The starting design is a nanobody that sets all three CDR loops against a bacterial lysine--tRNA ligase, or possibly one domain of it. All structures and outcomes here are computational predictions from a structural model, likely but not verified by measurement.

Target sequence: MELQFVESSMIQAFGYDEKTETLLVIFNSGKTYQYSEVPKETYEGLLASDSKGSYMRNFVIDCYPYVLMKKR

Starting nanobody: EVQLVESGGGVVQPGGSLRLSCAASGFTIGNKGMYWYRQAAGIERELIASIYAGDRTTYADSVKGRFTISRDNSENTMYLQMNSLRAEDTGLYYCVKFTSTIDDGGDISPEEHWGQGTLVTVSS

In silico complex, binder last:
Amino acid sequence: MELQFVESSMIQAFGYDEKTETLLVIFNSGKTYQYSEVPKETYEGLLASDSKGSYMRNFVIDCYPYVLMKKR
Amino acid sequence: EVQLVESGGGVVQPGGSLRLSCAASGFTIGNKGMYWYRQAAGIERELIASIYAGDRTTYADSVKGRFTISRDNSENTMYLQMNSLRAEDTGLYYCVKFTSTIDDGGDISPEEHWGQGTLVTVSS
């Protein structure tokens, strides 16, 4: 999956794999979360949003099953 | 403030049905993950059903095929339909929400919100 690096108060990068419906999000803390069962529409909304943090809070955080990945 | 209030518990015979409700206030359920736990006397709380965005659901093996979690966003309410009840289903049933807070460094800290519970007794 390709990572999109962004300027945001909450996240530094995210990536999506359409075949597995997996959204990977790297937070400014350096922690990486993998969200499962994420429809492409949600990823496209994140990509297009003016505020990545606001989008994350409203449409991703607490909305999908997730795992905290080991530090890179 | 997030509040969750369960209702619909009661006494029912084996093979019977009950529908539990969880009324939410202080937030909109929407696409947020919501959960049902239960606790029988002397046993740790058990996660029995979850619902996520897109209405994806999961169930503990002990209830799969008999219980159905759902939600109605127009009423801001989650439900648990319980069919083919058995004596081992007796217990206190809780609805639960985990609310993530994000600090200045982007760290996510989950906060637990539990209802008071509603008692289900399955007795012949």
């Amino acid at each position: 999956m390709e990572l999109q690096f962004v300027e945001s108060s909450m996240i530094q990068a995210f990536g999506y794999d359409e075949k597995t419906e997996t959204l990977l999000v790297i937070f400014n803390s350096g922690k990486t979360y993998q969200y499962s069962e994420v429809p492409k529409e949600t990823y496209e909304g994140l990509l297009a949003s003016d505020s990545k943090g606001s989008y994350m809070r409203n449409f991703v955080i607490d909305c999908y099953p997730y795992v905290l990945m080991k530090k890179r | 403030e997030v509040q969750l209030v369960e209702s619909g518990g009661g006494v029912v015979q084996p093979g019977g049905s009950l529908r539990l409700s969880c009324a939410a206030s202080g937030f909109t359920i929407g696409n947020k993950g919501m959960y049902w736990y239960r606790q029988a006397a002397g046993i740790e709380r058990e996660l029995i059903a979850s619902i996520y965005a897109g209405d994806r659901t999961t169930y503990a093996d002990s209830v799969k095929g008999r219980f159905t979690i759902s939600r109605d966003n127009s009423e801001n309410t989650m439900y648990l339909q319980m069919n083919s009840l058995r004596a081992e289903d007796t217990g206190l049933y809780y609805c639960v929400k985990f609310t993530s807070t994000i600090d200045d460094g982007g760290d996510i800290s989950p906060e637990e919100h539990w209802g008071q519970g509603t008692l289900v007794t399955v007795s012949s």

With each chain numbered sequentially, CDR1 and CDR2 meet the target loop from Ile61 to Pro65. CDR3 also holds target Asp62 and reaches across to target Met10, Phe27 and Tyr33. Each trial mutates the best nanobody so far, called the parent.

What does Asn31→Tyr + Ala53→Val do, when Asn31 grazes target Asp62 and Cys63, and Ala53 sits against Cys63 and Tyr64, pairing backbones with Cys63? The modelled interface deteriorates sharply, leaving no reliable pose. Crowding is plausible, but either mutation could be responsible.

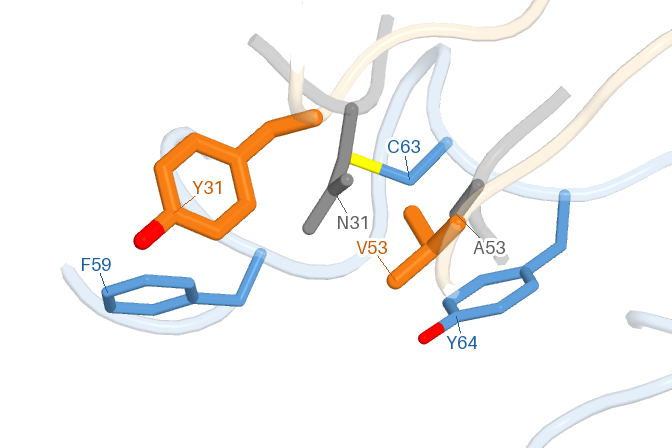
Ala53→Val + Asn31→Tyr near target Phe59, Cys63 and Tyr64, with old side chains gray, new ones orange and target residues blue. Dashes in these pictures mark polar contacts in a single prediction; the text follows the consensus of the predictions, so the two can differ.

Asp107 hydrogen-bonds to target Ser29 and forms a salt bridge with target Lys31, while Pro110 has no lasting contact. How does Asp107→Arg + Pro110→Glu fare? Computed binding goes up, and this becomes the parent. Arg107 only brushes Ser29, and Glu110 hydrogen-bonds to target Tyr66. The salt bridge appears dispensable, though neither mutation can be credited alone.

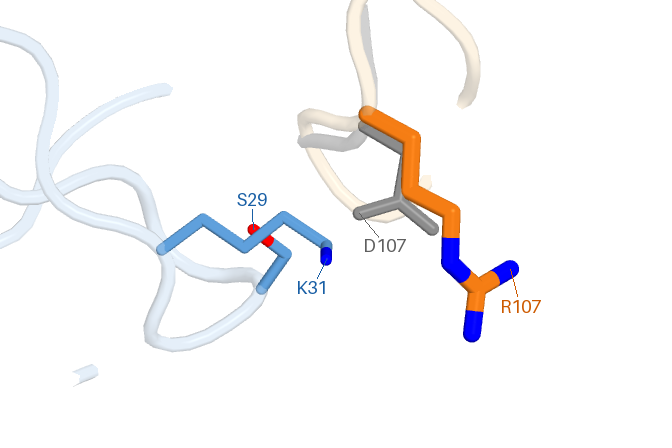
Asp107→Arg beside target Ser29 and Lys31.

What about Asn31→Tyr alone, with Asn31 now resting on target Cys63? Predicted affinity is lower. The ring touches both Cys63 and target Phe59, so the contacts do not explain the loss.

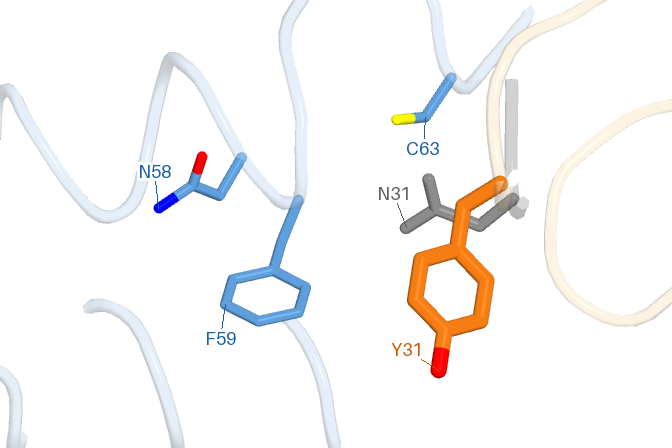
Asn31→Tyr with target Asn58, Phe59 and Cys63.

What follows when Glu110→Leu removes the hydrogen bond to target Tyr66? The prediction is about level, and the parent stays. Leucine merely skims Tyr66, suggesting that the bond contributes little.

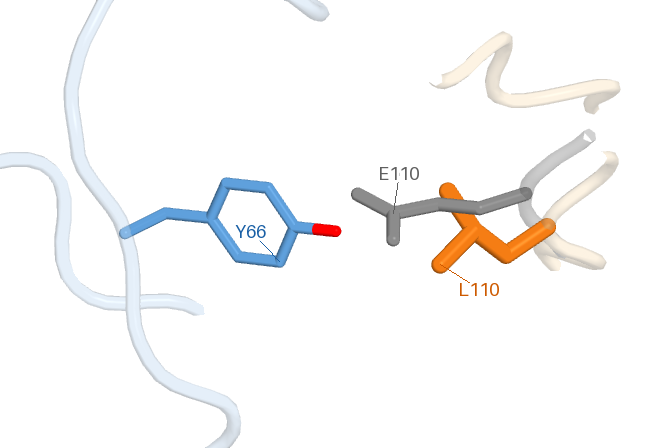
Glu110→Leu beside target Tyr66.

And Ala53→Met + Glu110→Leu, which also replaces the alanine lying against target Cys63 and Tyr64? This comes out far behind in the prediction, with no dependable pose. Since Leu110 alone is tolerated, methionine is the likely cause, probably too bulky where the two backbones meet.

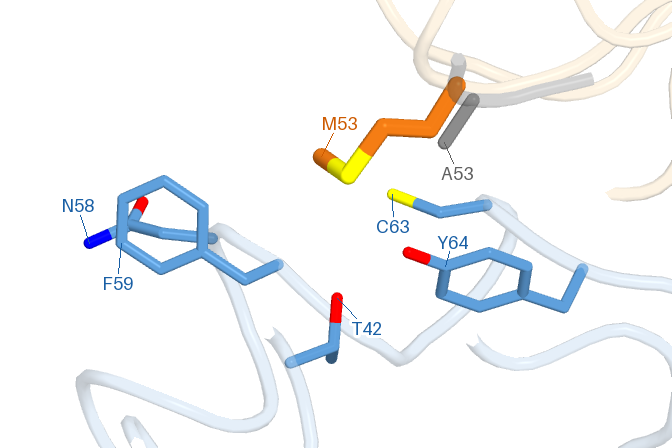
Ala53→Met among target Phe59, Cys63 and Tyr64.

Tyr52 lies across target Cys63, Tyr64 and Pro65, and Gly106 lightly touches target Met10, Phe27 and Ser29. Where does Tyr52→Arg + Gly106→Asn lead? Computed binding goes down steeply. Arg52 keeps only Pro65 and adds a salt bridge to target Glu37, whose backbone gains a hydrogen bond from binder Arg56. Asn106 rests on Ser29. Lost aromatic packing may outweigh these gains, though Asn106 could share the blame.

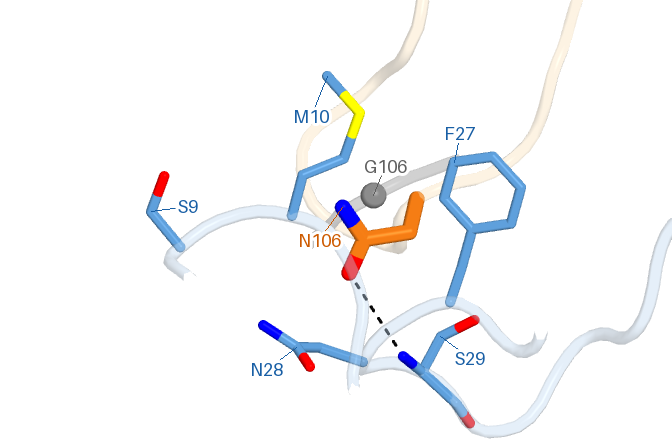
Gly106→Asn near target Met10, Phe27 and Ser29.

How does Ile29→Phe + Glu110→Pro compare, given that Ile29 has no steady partner and Glu110 bonds to target Tyr66? The modelled interface deteriorates. Phe29 finds no partner either, Pro110 grazes Tyr66, and binder Lys97 loses its salt bridge to target Asp62. Either mutation might be shifting the loops.

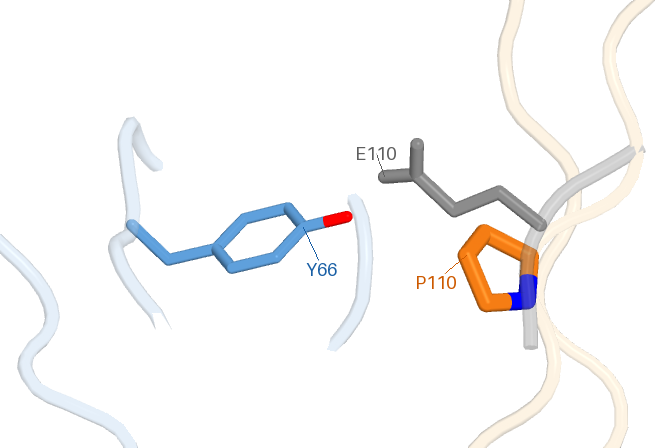
Glu110→Pro beside target Tyr66.

Gly33 and Ser100 both hydrogen-bond to target Asp62. What happens with Gly33→Glu + Ser100→Pro? Predicted affinity is far lower, and the model cannot place the binder with confidence. Both are suspects: glutamate brings bulk and negative charge toward an aspartate, while proline removes a hydroxyl and a backbone NH.

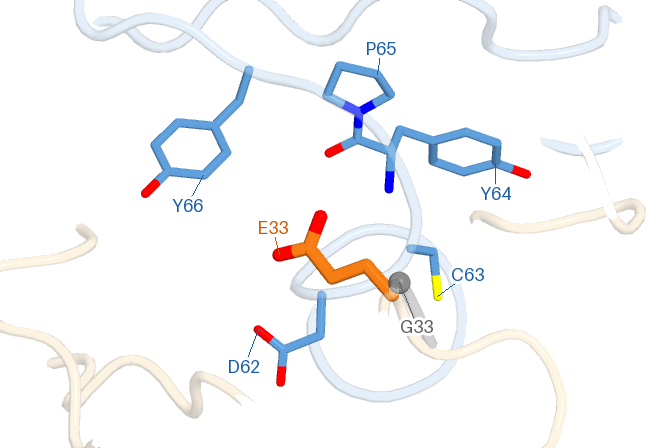
Gly33→Glu beside target Asp62 through Tyr66.

What does Tyr52→Trp make of the packing against target Cys63, Tyr64 and Pro65? Computed binding holds steady, and the parent keeps tyrosine. Tryptophan covers the same residues, so either aromatic ring seems to suit this surface.

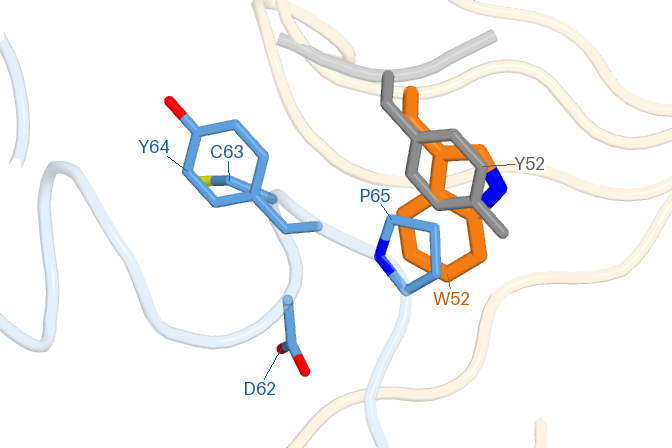
Tyr52→Trp with target Asp62 through Pro65.

Ser100 holds target Asp62 through backbone and side-chain hydrogen bonds. What does the extra methyl of Ser100→Thr do? The modelled interface improves, and Thr100 is carried forward. It preserves those bonds and leans on target Ile61, while binder Ile102 gains contact with target Phe27. The methyl probably adds nonpolar packing without displacing the hydroxyl.

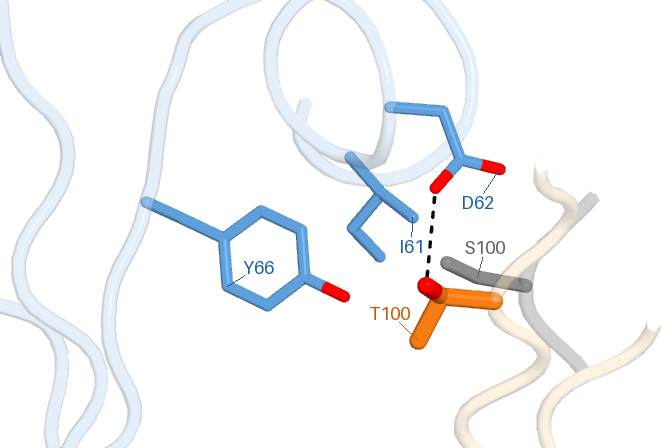
Ser100→Thr near target Ile61, Asp62 and Tyr66.

Gly105 skims target Ser9, Asn28 and Ser29, and Ile108 sits on target Lys31 and Tyr33. What comes of Gly105→Ser + Ile108→Val? Predicted affinity is about the same, so neither is kept. Ser105 makes the same light contacts, and Val108 meets target Phe27 and Tyr33, perhaps an even trade.

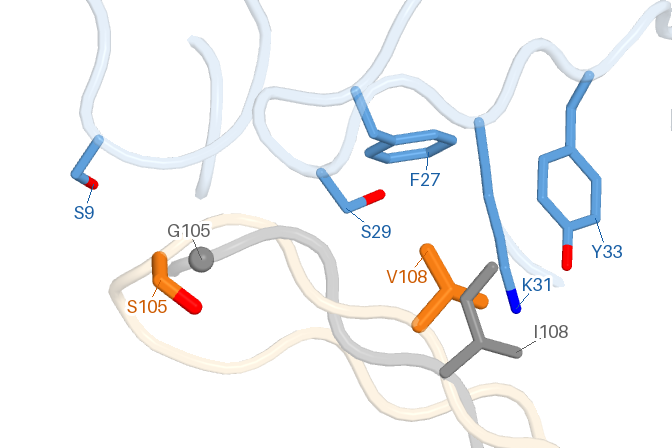
Ile108→Val + Gly105→Ser near target Ser9, Phe27, Ser29, Lys31 and Tyr33.

Lys32 hydrogen-bonds to the backbone of target Arg57 and Ile61 and lies along Asp62 and Cys63. How does Lys32→Arg fare? It comes out behind in the prediction. Arginine keeps the bonds and the Cys63 contact but no longer rests on Asp62. Its broader tip may fit less well despite the equal charge.

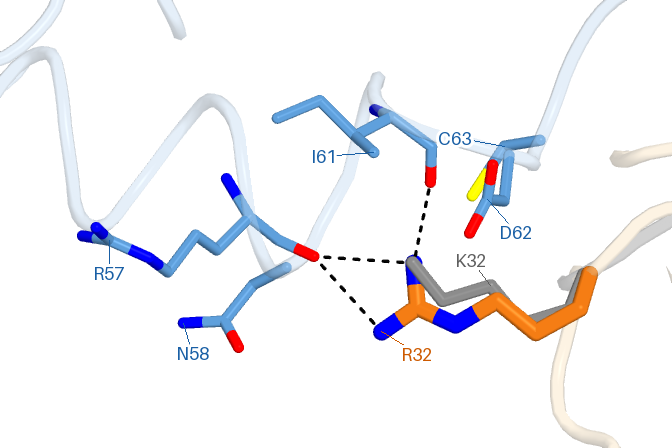
Lys32→Arg among target Arg57, Ile61, Asp62 and Cys63.

Ile102 nestles against target Met10, Phe27 and Ile61, with a backbone hydrogen bond to Arg57, while Ser109 has no lasting contact. What does Ile102→Val + Ser109→Thr bring? Predicted affinity is higher, and both enter the parent. Val102 keeps the same partners, Thr109 still has none, and binder Glu110 loses its bond to target Tyr66. These contacts leave the gain unexplained.

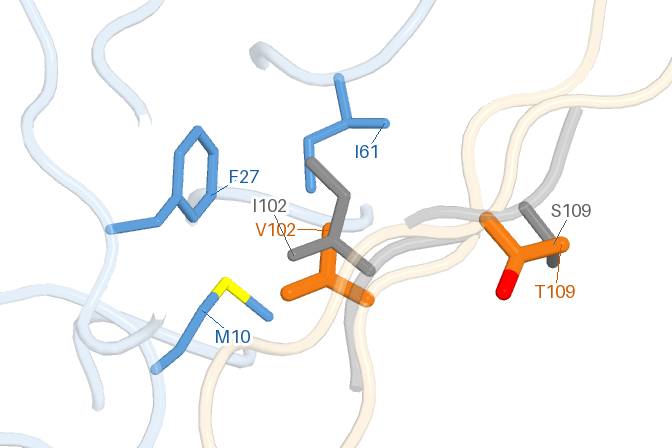
Ile102→Val + Ser109→Thr with target Met10, Phe27 and Ile61.

What does Gly105→Ser do alone, where glycine brushes target Ser9, Asn28 and Ser29? Computed binding hardly moves, and glycine stays. Ser105 makes no steady contact and binder Gly106 loses its backbone bond to Ser29, suggesting that this edge bears little load.

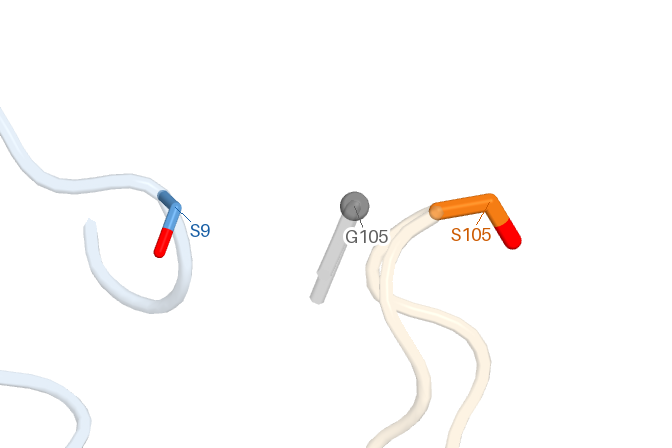
Gly105→Ser near target Ser9.

Thr58 in CDR2 has no steady contact with the target. What changes with Thr58→Arg? The variant comes out ahead in the prediction and becomes the parent. Arg58 forms a salt bridge with target Glu37 and lies against Pro65. Its length and positive charge probably let it engage an acid beyond threonine's reach.

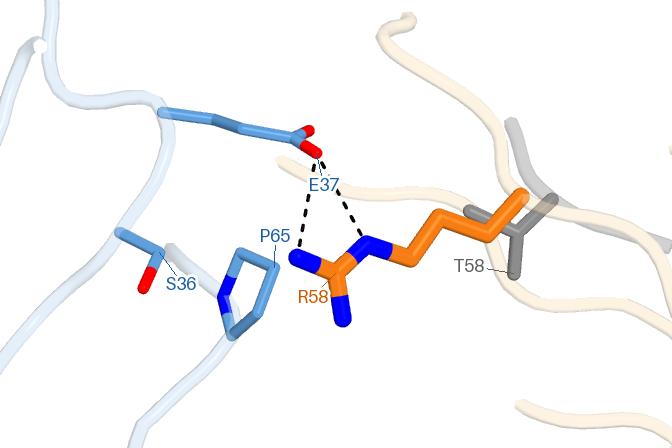
Thr58→Arg with target Ser36, Glu37 and Pro65.

How about Gly105→Ser + Arg107→His, where both old residues graze target Ser29, and glycine also Ser9 and Asn28? The prediction is roughly a tie, leaving the parent in place. The faint contacts persist, while binder Asp104 loses a backbone bond to target Ser9. This rim again appears tolerant.

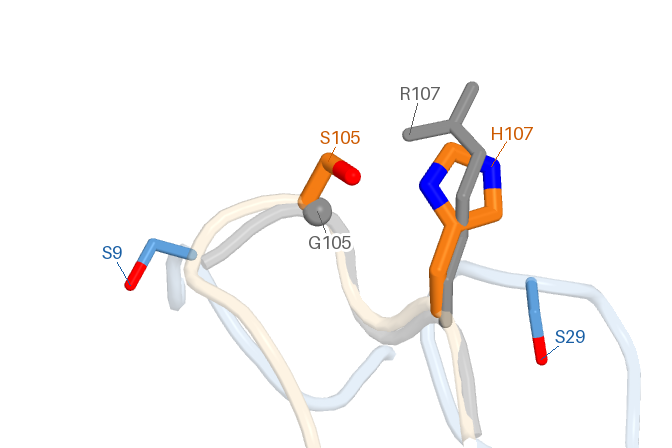
Gly105→Ser + Arg107→His near target Ser9 and Ser29.

Ile108 now covers target Phe27, Lys31 and Tyr33. What does moving its branch, with Ile108→Leu, do? Predicted affinity is essentially unchanged, and isoleucine stays. Leucine keeps Phe27 and Tyr33 but drops Lys31. Binder Gly105 gains a backbone bond to target Ser29 as binder Asp104 loses one to target Ser9, so the changes may cancel.

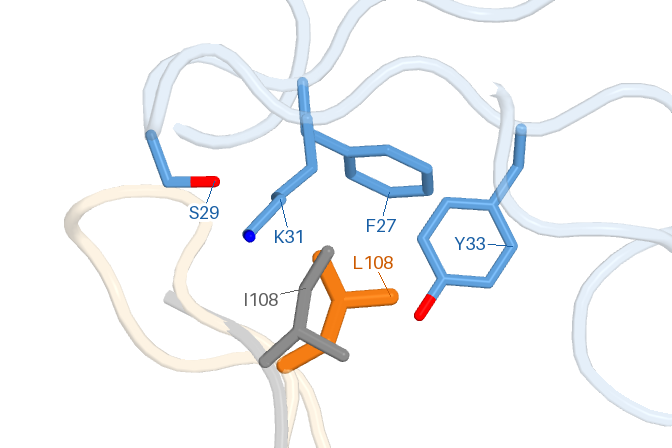
Ile108→Leu among target Phe27, Ser29, Lys31 and Tyr33.

With Lys32 bonded to the backbone of target Arg57 and Ile61, and Glu110 now to target Tyr33, what does Lys32→Tyr + Glu110→Trp do? Computed binding goes down drastically, and no trustworthy pose emerges. Losing lysine is a likely cause, since even arginine falls short there, but tryptophan's bulk may contribute.

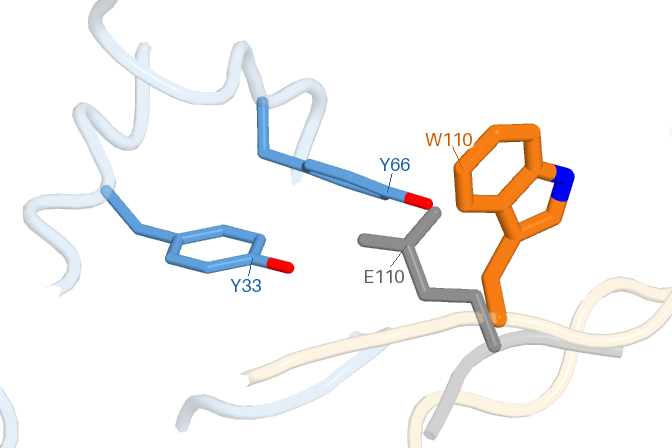
Glu110→Trp, laid onto the parent's pose, near target Tyr33 and Tyr66.

The best design overall carries Thr58→Arg + Ser100→Thr + Ile102→Val + Asp107→Arg + Ser109→Thr + Pro110→Glu. It comes out far ahead of the start in the prediction, with a confidently modelled interface.

Final nanobody: EVQLVESGGGVVQPGGSLRLSCAASGFTIGNKGMYWYRQAAGIERELIASIYAGDRTRYADSVKGRFTISRDNSENTMYLQMNSLRAEDTGLYYCVKFTTTVDDGGRITEEEHWGQGTLVTVSS

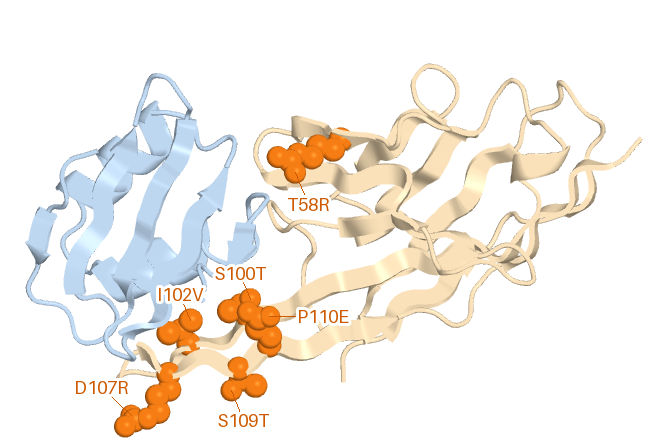
The final complex, with the target pale blue, the binder pale orange and side chains that differ from the start as orange spheres.

The predictions favor a binder that fits closely around target Ile61 to Pro65. That means lysine at binder position 32, small Gly33 and Ala53 for backbone pairing, an aromatic ring at 52, and Lys97 and Thr100 holding target Asp62. Beside this core, they favor arginine at 58 to reach target Glu37, and aliphatic side chains at 102 and 108 over target Met10, Phe27 and Tyr33.

Binder positions 105, 107 and 110 accept some substitutions with little predicted effect. The changes to avoid are tyrosine at 31, replacing Lys32 and bulk at 53. Arginine at 52, glutamate at 33 and proline at 100 also look risky, as does Phe29 with Pro110, though each is seen only in a paired trial.